Designing a nanobody against a bacterial DnaJ C-terminal domain

A binding site made of strands and loops poses a mixed chemical problem: backbone groups need hydrogen-bond partners, nonpolar side chains need cover, and nearby charges of both signs must be accommodated. Here that site belongs to a bacterial chaperone DnaJ C-terminal domain-containing protein, possibly shown as a single domain. All structures and binding outcomes below are computed predictions, and none comes from an experiment.

Target: MSTIQAEVQISVAQAVIGDKMELRVGDEKVTFEIPPGTQDGQQFVFRGKGKAHRRGRGDLLIITRVIIPSARRLSRRERELWEELKNLH

Starting nanobody: QVQLQESGGGLVQAGGSLRLSCVASGRTSGLKSMVWFRQAPGKERKFVAAINSGAKIYAESVKGRFTISRDNAKNTVHLQMNSLKPEDTAVYYCHSFDEDTKRPYWGKGTQVTVSS

Structure prediction before any mutation:
Amino acid sequence: MSTIQAEVQISVAQAVIGDKMELRVGDEKVTFEIPPGTQDGQQFVFRGKGKAHRRGRGDLLIITRVIIPSARRLSRRERELWEELKNLH
Amino acid sequence: QVQLQESGGGLVQAGGSLRLSCVASGRTSGLKSMVWFRQAPGKERKFVAAINSGAKIYAESVKGRFTISRDNAKNTVHLQMNSLKPEDTAVYYCHSFDEDTKRPYWGKGTQVTVSS
């Protein structure tokens, strides 16, 4: 049994709200639906999706990495939104 | 169109390291992912590693020993191969699928030989 392991970076917004993304694993595409509330380091197993080509077998293990944006690279609008979220509580 | 060229292969003793490069040239805007495959003599071509926008993907056999990275300024993808083993001996191919034209592209390959 062979397993393909993917480390997938997602934004804080994607982790909170959820999202869909496509990953190309060799010759195959896999749709990863990110559930709302996904945590950093959370693992998802996709049985039979670890095929890099038609004859490949195995599962796909996705490990999420939630990326905190760099403060110095925030636009003015992005910073305002983060401030609003901070102040809601 | 698109051309992919691998480099960095060679002969190395077990436990050693090599760094492969794949340079993409031509109209590369549709190349969202870059993939490394390898093919040992008499064997089928097998997936090694891939890099997408936010994802690095590895075959279990190379996880922890190989690292894929991308230099967007140079349209180059690297495969850092550490702790090499004789079973890593193969021709390593760079591959990409152009999402805009739906055409696959392959490099010509670079030989990696790991002696015991």
């Amino acid at each position: 049994m062979s397993t393909i392991q993917a480390e997938v970076q997602i934004s804080v917004a994607q982790a909170v709200i959820g999202d869909k993304m496509e990953l190309r694993v060799g010759d195959e595409k896999v749709t990863f639906e990110i559930p709302p509330g996904t945590q950093d380091g959370q693992q998802f197993v996709f049985r039979g999706k670890g095929k890099a080509h038609r004859r490949g077998r195995g599962d796909l293990l996705i490990i999420t990495r939630v990326i905190i944006p760099s403060a110095r690279r925030l636009s003015r609008r992005e910073r305002e939104l983060w401030e609003e979220l901070k102040n809601l509580h | 169109q698109v051309q992919l060229q691998e480099s960095g292969g060679g002969l190395v003793q077990a436990g050693g390291s090599l760094r492969l490069s794949c340079v993409a040239s031509g109209r590369t805007s549709g190349l969202k992912s870059m993939v490394w495959f390898r093919q040992a003599p008499g064997k089928e071509r097998k997936f090694v590693a891939a890099i997408n926008s936010g994802a690095k993907i590895y075959a279990e056999s190379v996880k922890g020993r190989f690292t894929i990275s991308r230099d967007n300024a140079k349209n180059t993808v690297h495969l850092q191969m550490n702790s090499l083993k004789p079973e890593d001996t193969a021709v390593y191919y760079c591959h990409s699928f152009d999402e805009d034209t739906k055409r696959p592209y392959w490099g010509k390959g670079t030989q990696v030989t790991v002696s015991s």

Numbering is sequential along each chain, with no antibody scheme. Every mutation is in the binder and is made on the running best, initially the starting design. In that design, the binder's CDR2 pairs backbone to backbone with the target strand running through Q5, E7 and Q9, while CDR3 meets target R24 and D27.

Q: Is G54R predicted to favour or disfavour binding to the target?

A: It disfavours predicted binding and is dropped. Binder G54, in CDR2, makes a backbone hydrogen bond with target Q9, but the mutant cannot be placed reliably. A long, charged side chain may be hard to accommodate here.

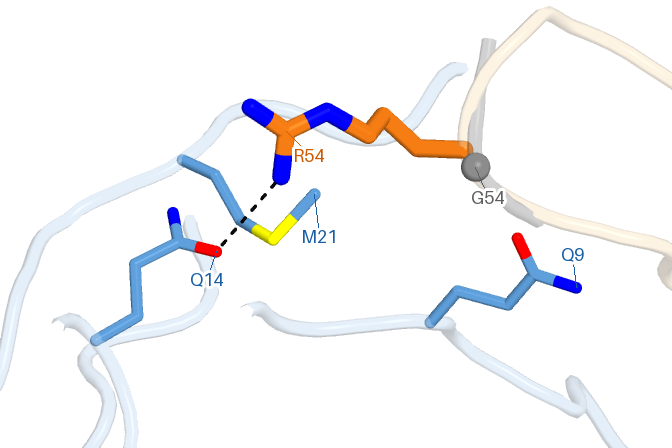
G54R near target Q9, Q14 and M21, with the old residue in gray, the new in orange and the target's residues in blue. Dashes in these pictures mark polar contacts in a single prediction; only those that persist from model to model count as bonds in the text.

Q: What is your verdict on V35A+I57S: a help, a hindrance or neither for predicted binding?

A: A large hindrance in the model, so neither mutation is kept. Binder V35 in CDR1 rests against target G26, and I57 in CDR2 against target A6. No dependable pose emerges once both shrink. Lost nonpolar contact is a plausible cause, though the two effects cannot be separated.

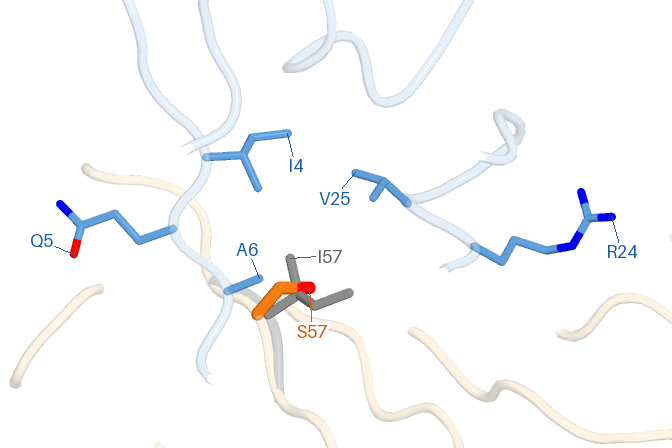
I57S beside target I4, A6 and V25, with the mutant laid onto the earlier pose.

Q: Would swapping the running best for the I57R mutant improve predicted binding?

A: No, it is a major predicted setback and is discarded. The isoleucine touches target A6, whereas the arginine mutant has no trustworthy placement. The nonpolar surroundings probably offer a charge little compensation for leaving water.

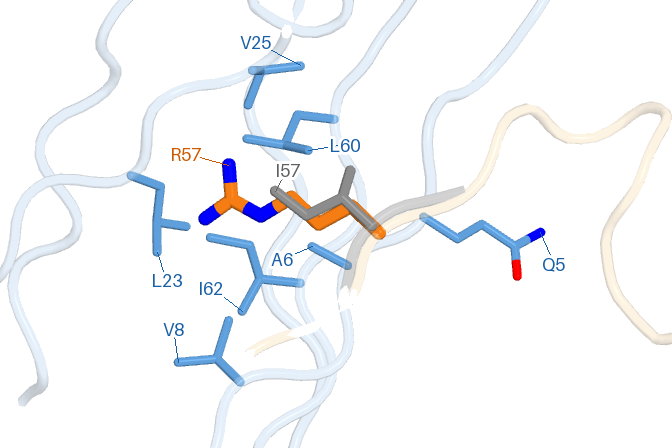
I57R among target A6, V8, L23 and V25, with the mutant laid onto the earlier pose.

Q: Does N52Q+E99D favour or disfavour binding in the model?

A: It strongly favours predicted binding and becomes the running best. In CDR2, N52 hydrogen-bonds to the backbone of target R24. Q52 keeps that bond, adds one to the backbone of target E22 and lies against target L23, presumably thanks to its extra methylene. In CDR3, the shorter D99 preserves the salt bridge to target R24. Binder framework residues E44 and K46 also pick up target H53. Because the mutations arrive together, they share the credit.

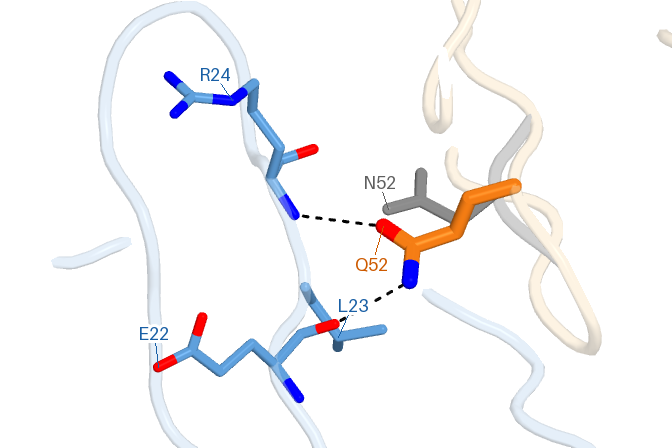
N52Q alongside target E22, L23 and R24.

Q: Is Q52S a help, a hindrance or neither for predicted binding?

A: A serious hindrance by prediction, so Q52 stays. Glutamine spans target E22, L23 and R24, while the serine mutant yields no convincing complex. Serine can hydrogen-bond too, but it is probably too short to reach the same backbone.

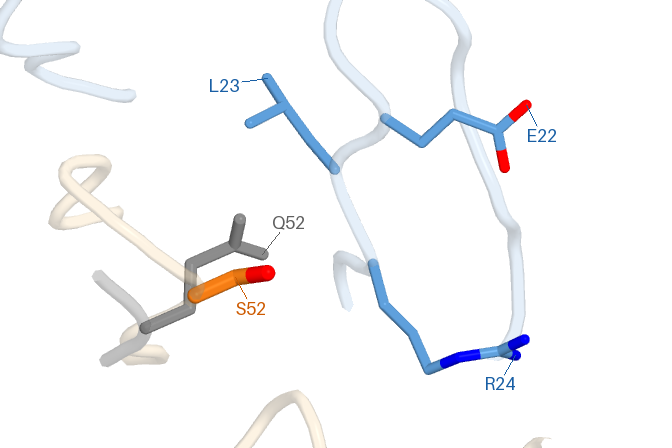
Q52S with target E22, L23 and R24.

Q: Would moving to the Y58R mutant improve modelled binding?

A: No, it is a predicted setback, and tyrosine remains. Both residues make the CDR2 backbone hydrogen bond with target Q5, and binder H95 even gains a bond to target D27. These contacts do not explain the decline, though an aromatic ring may suit this position better than a flexible cation.

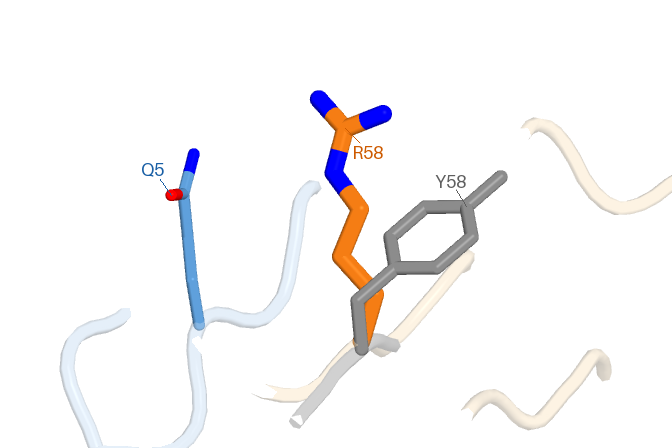
Y58R next to target Q5.

Q: Comment on whether Q52S+K56T is expected to favour or disfavour binding.

A: It heavily disfavours predicted binding and is set aside. In CDR2, T56 retains the backbone bond that K56 makes with target E7, but S52 has no lasting contact in place of glutamine's hold on target E22 to R24. The contacts with target H53 go too, although binder H95 bonds to target D27. Q52S does badly alone, so threonine need not be at fault.

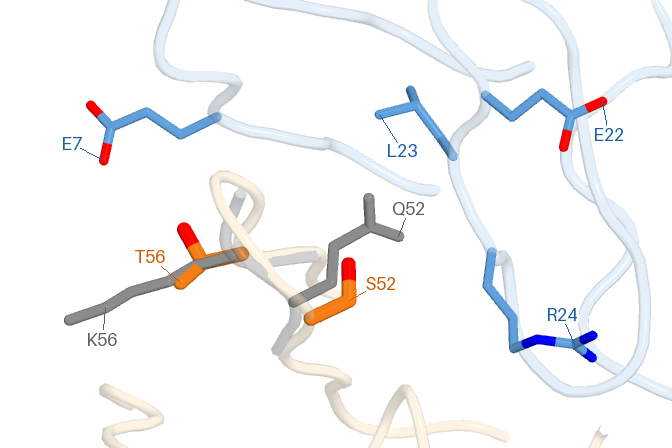
Q52S+K56T with target E7, E22, L23 and R24.

Q: How would you judge Q52S+G54T for predicted binding: help, hindrance or neither?

A: A large computed hindrance, and the running best stands. Binder T54 keeps the backbone bond to target Q9 and adds contact with target M21, while binder V35 and H95 gain target G26 and D27, respectively. Yet S52 again fails to engage, and target H53 is released. The additions apparently cannot make up for the missing glutamine.

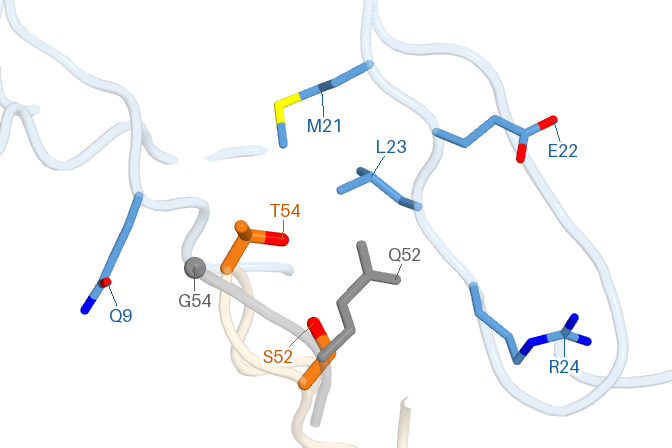
Q52S+G54T with target Q9, M21, E22, L23 and R24.

Q: Would replacing the running best with K56T+D99S improve predicted binding?

A: No, the model shows a severe setback, and both mutations are dropped. Binder S99 loses the salt bridge to target R24, and the nanobody docks differently, with residue 56 bonding to target E33 instead of E7. An acid at 99 may help fix the orientation, but D99S is not tested alone.

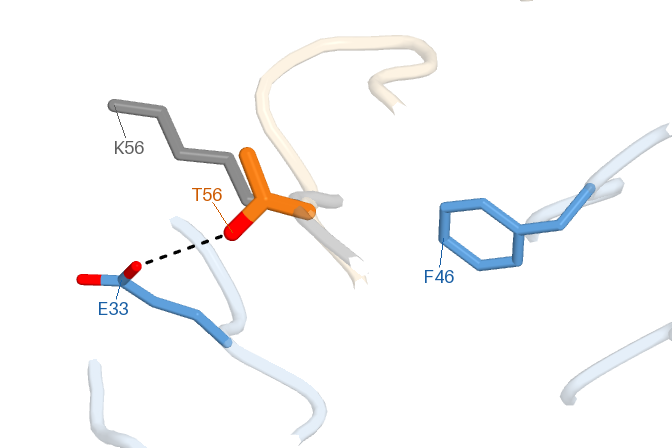
K56T near target E33 and F46, with the old binder laid onto the new pose.

Q: Does I57L favour or disfavour predicted binding?

A: It favours binding in the model and becomes the running best. Isoleucine touches target A6, whereas leucine reaches target I4, A6 and V25. The two are the same size, but leucine branches farther from the backbone, which seems to fit this nonpolar patch better. The gain comes despite binder E44 and K46 letting go of target H53.

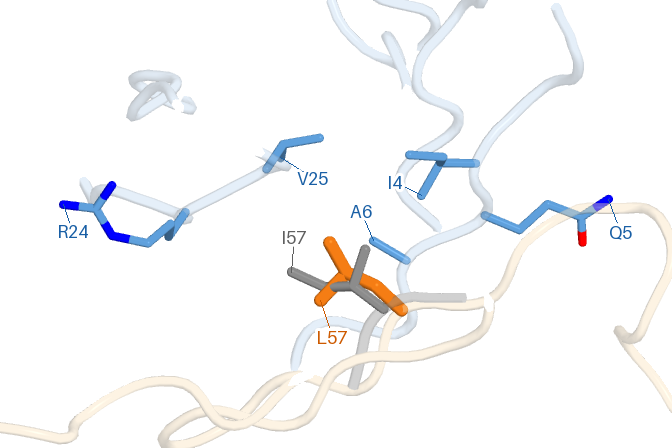
I57L among target I4, A6 and V25.

Q: Your verdict on S33T+Q52E: a help, a hindrance or neither for modelled binding?

A: Neither, really: predicted binding is about level, and the running best is retained. Binder S33 in CDR1 touches target R24, and Q52 engages target L23 and R24. The mutant adopts another pose, where T33 bonds to the backbone of target V45 and R47 and E52 lies against target V45 and F46. The tie therefore says little about how either mutation suits the original site.

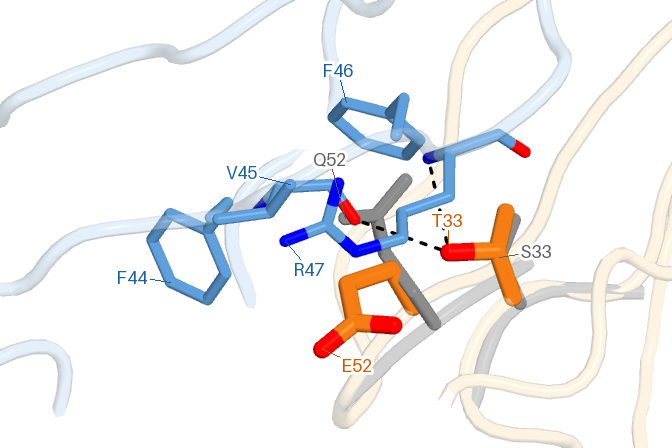
S33T+Q52E near target V45, F46 and R47, with the old binder laid onto the new pose.

Q: Would a switch to G54D+A59K improve predicted binding?

A: No, it is a computed setback and is not adopted. The binding arrangement changes, and residue 54 trades its backbone bond with target Q9 for contact with target P35. Residue 59, also in CDR2, goes from grazing target T3 to grazing target E28 and K29. Either new charge could be unsettling the strand pairing.

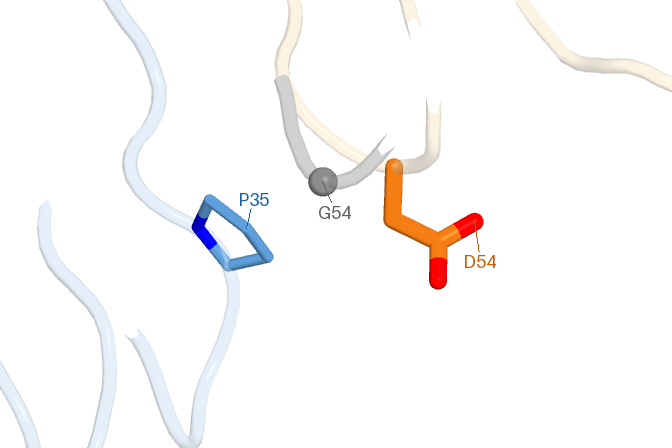
G54D near target P35, with the old binder laid onto the new pose.

Q: Is Y58W+F97K expected to favour or disfavour binding?

A: It favours predicted binding, and both mutations enter the running best. W58 keeps the backbone bond to target Q5, adds another hydrogen bond to it and lays its broader ring against target Q5 and E7. In CDR3, F97 touches target R24, whereas K97 lies against target D27, a reasonable neighbour for a cation. Binder K32 now meets target R24, and binder E44 forms a salt bridge with target R55. Target L23 passes from binder Q52 to L57. This mutant alone cannot apportion the gain.

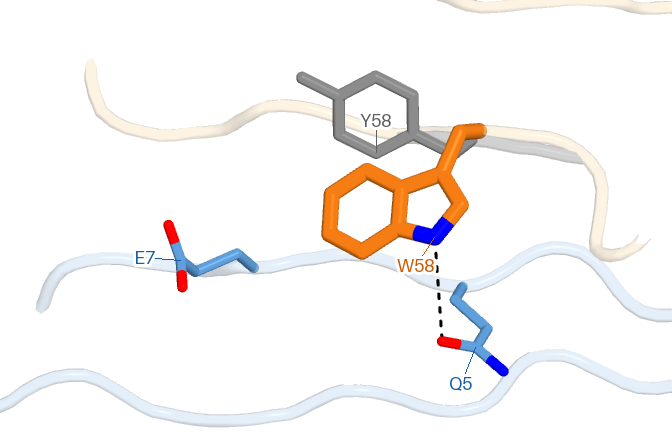
Y58W against target Q5 and E7.

Q: Is A55K+K56S a help, a hindrance or neither in the binding prediction?

A: A major predicted hindrance, so both are rejected. In CDR2, A55 nestles against target V8 and K56 pairs with the backbone of target E7, but the mutant has no reliable pose. Lysine may crowd the nonpolar spot that alanine occupies, although K56S could also contribute.

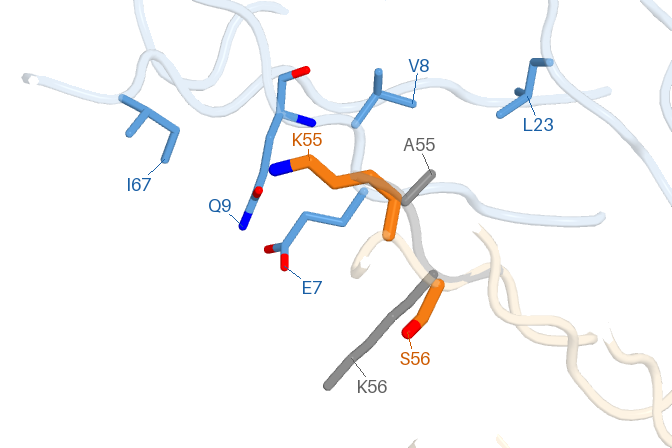
A55K+K56S near target E7, V8 and Q9, with the mutant laid onto the earlier pose.

Q: Would exchanging the running best for W58L improve modelled binding?

A: No, it is a predicted setback, and W58 stays. Tryptophan's contacts with target Q5 and E7 disappear as the binder repositions, with L58 bonding to the backbone of target T31 and touching target E33. Nonpolar character alone seems insufficient, since leucine has neither a flat ring nor a side-chain hydrogen-bond donor.

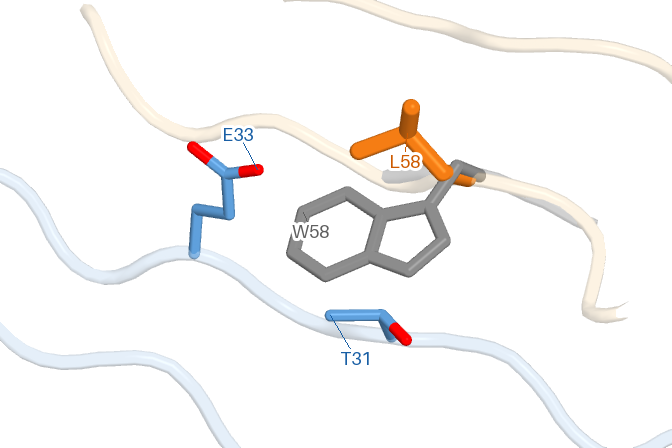
W58L near target T31 and E33, with the old binder laid onto the new pose.

Q: Comment on whether W58Y favours or disfavours predicted binding.

A: It disfavours binding in the model and is not kept. The pose shifts, and Y58 pairs with the backbone of target T31 instead of holding target Q5 and E7. The binder's K32, E44 and L57 lose target R24, R55 and L23, respectively. Because K97 is still present, this reversal shows that tryptophan itself contributes, probably through its larger ring system.

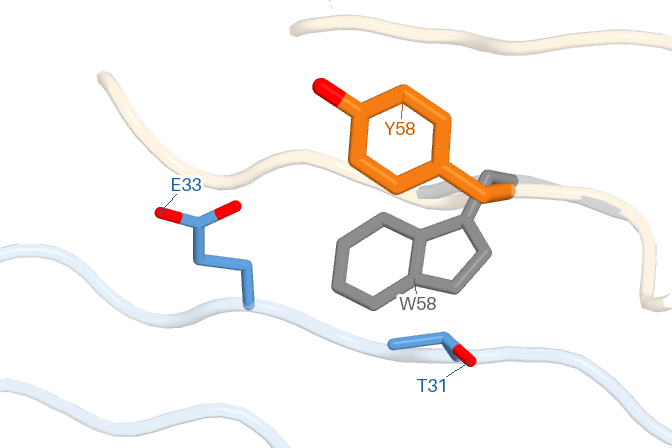
W58Y near target T31 and E33, with the old binder laid onto the new pose.

Q: What is the verdict on L57V+H95F for predicted binding: help, hindrance or neither?

A: A large hindrance by prediction, leaving the running best unchanged. Leucine covers target I4, A6, L23 and V25, but the shorter valine reaches only A6. In CDR3, F95 still touches target D27 but cannot make histidine's hydrogen bond. Binder K32 and Q52 stop lying against target R24, and binder K97 leaves target D27. New contacts from binder S33, F37 and Q52 do not appear to compensate. Either mutation could drive the decline.

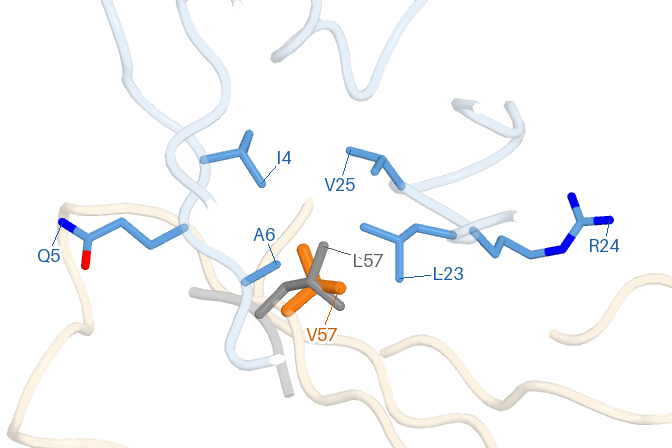
L57V among target I4, A6, L23 and V25.

The overall best carries N52Q+I57L+Y58W+F97K+E99D. It is predicted to bind far better than the start, and its interface is modelled with confidence.

Final nanobody: QVQLQESGGGLVQAGGSLRLSCVASGRTSGLKSMVWFRQAPGKERKFVAAIQSGAKLWAESVKGRFTISRDNAKNTVHLQMNSLKPEDTAVYYCHSKDDDTKRPYWGKGTQVTVSS

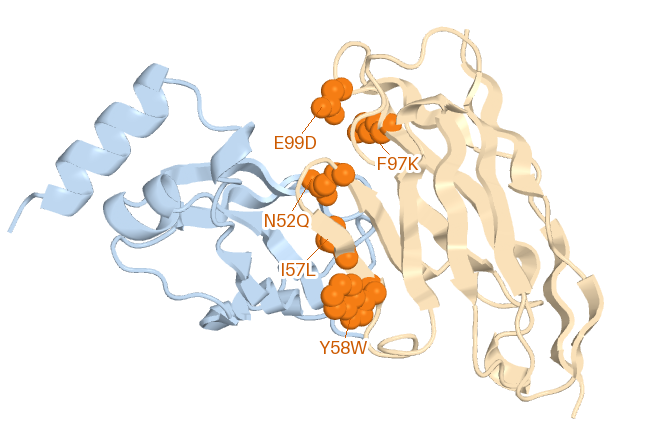
The whole final complex, with the target in pale blue, the binder in pale orange and the side chains that differ from the start as orange spheres.

For this target, the predictions favour a CDR2 that pairs with the backbone of target Q5, E7 and Q9. The clearest side-chain preferences in the binder are glutamine at 52 to reach the backbone of target R24, leucine at 57 to cover target I4, A6, L23 and V25, and tryptophan at 58 against target Q5 and E7.

With less direct evidence, they favour small residues at binder 54 and 55, a hydrogen-bonding residue at 95 for target D27 and an acid at 99 for target R24. The binder's framework adds support, with F47 against target I4, G26 and A52, and E44 paired with target R55. The predictions argue against serine at 52, arginine at 54, 57 or 58, and smaller replacements for W58. Shortening residue 57 also looks unpromising, although that is only tried alongside other mutations.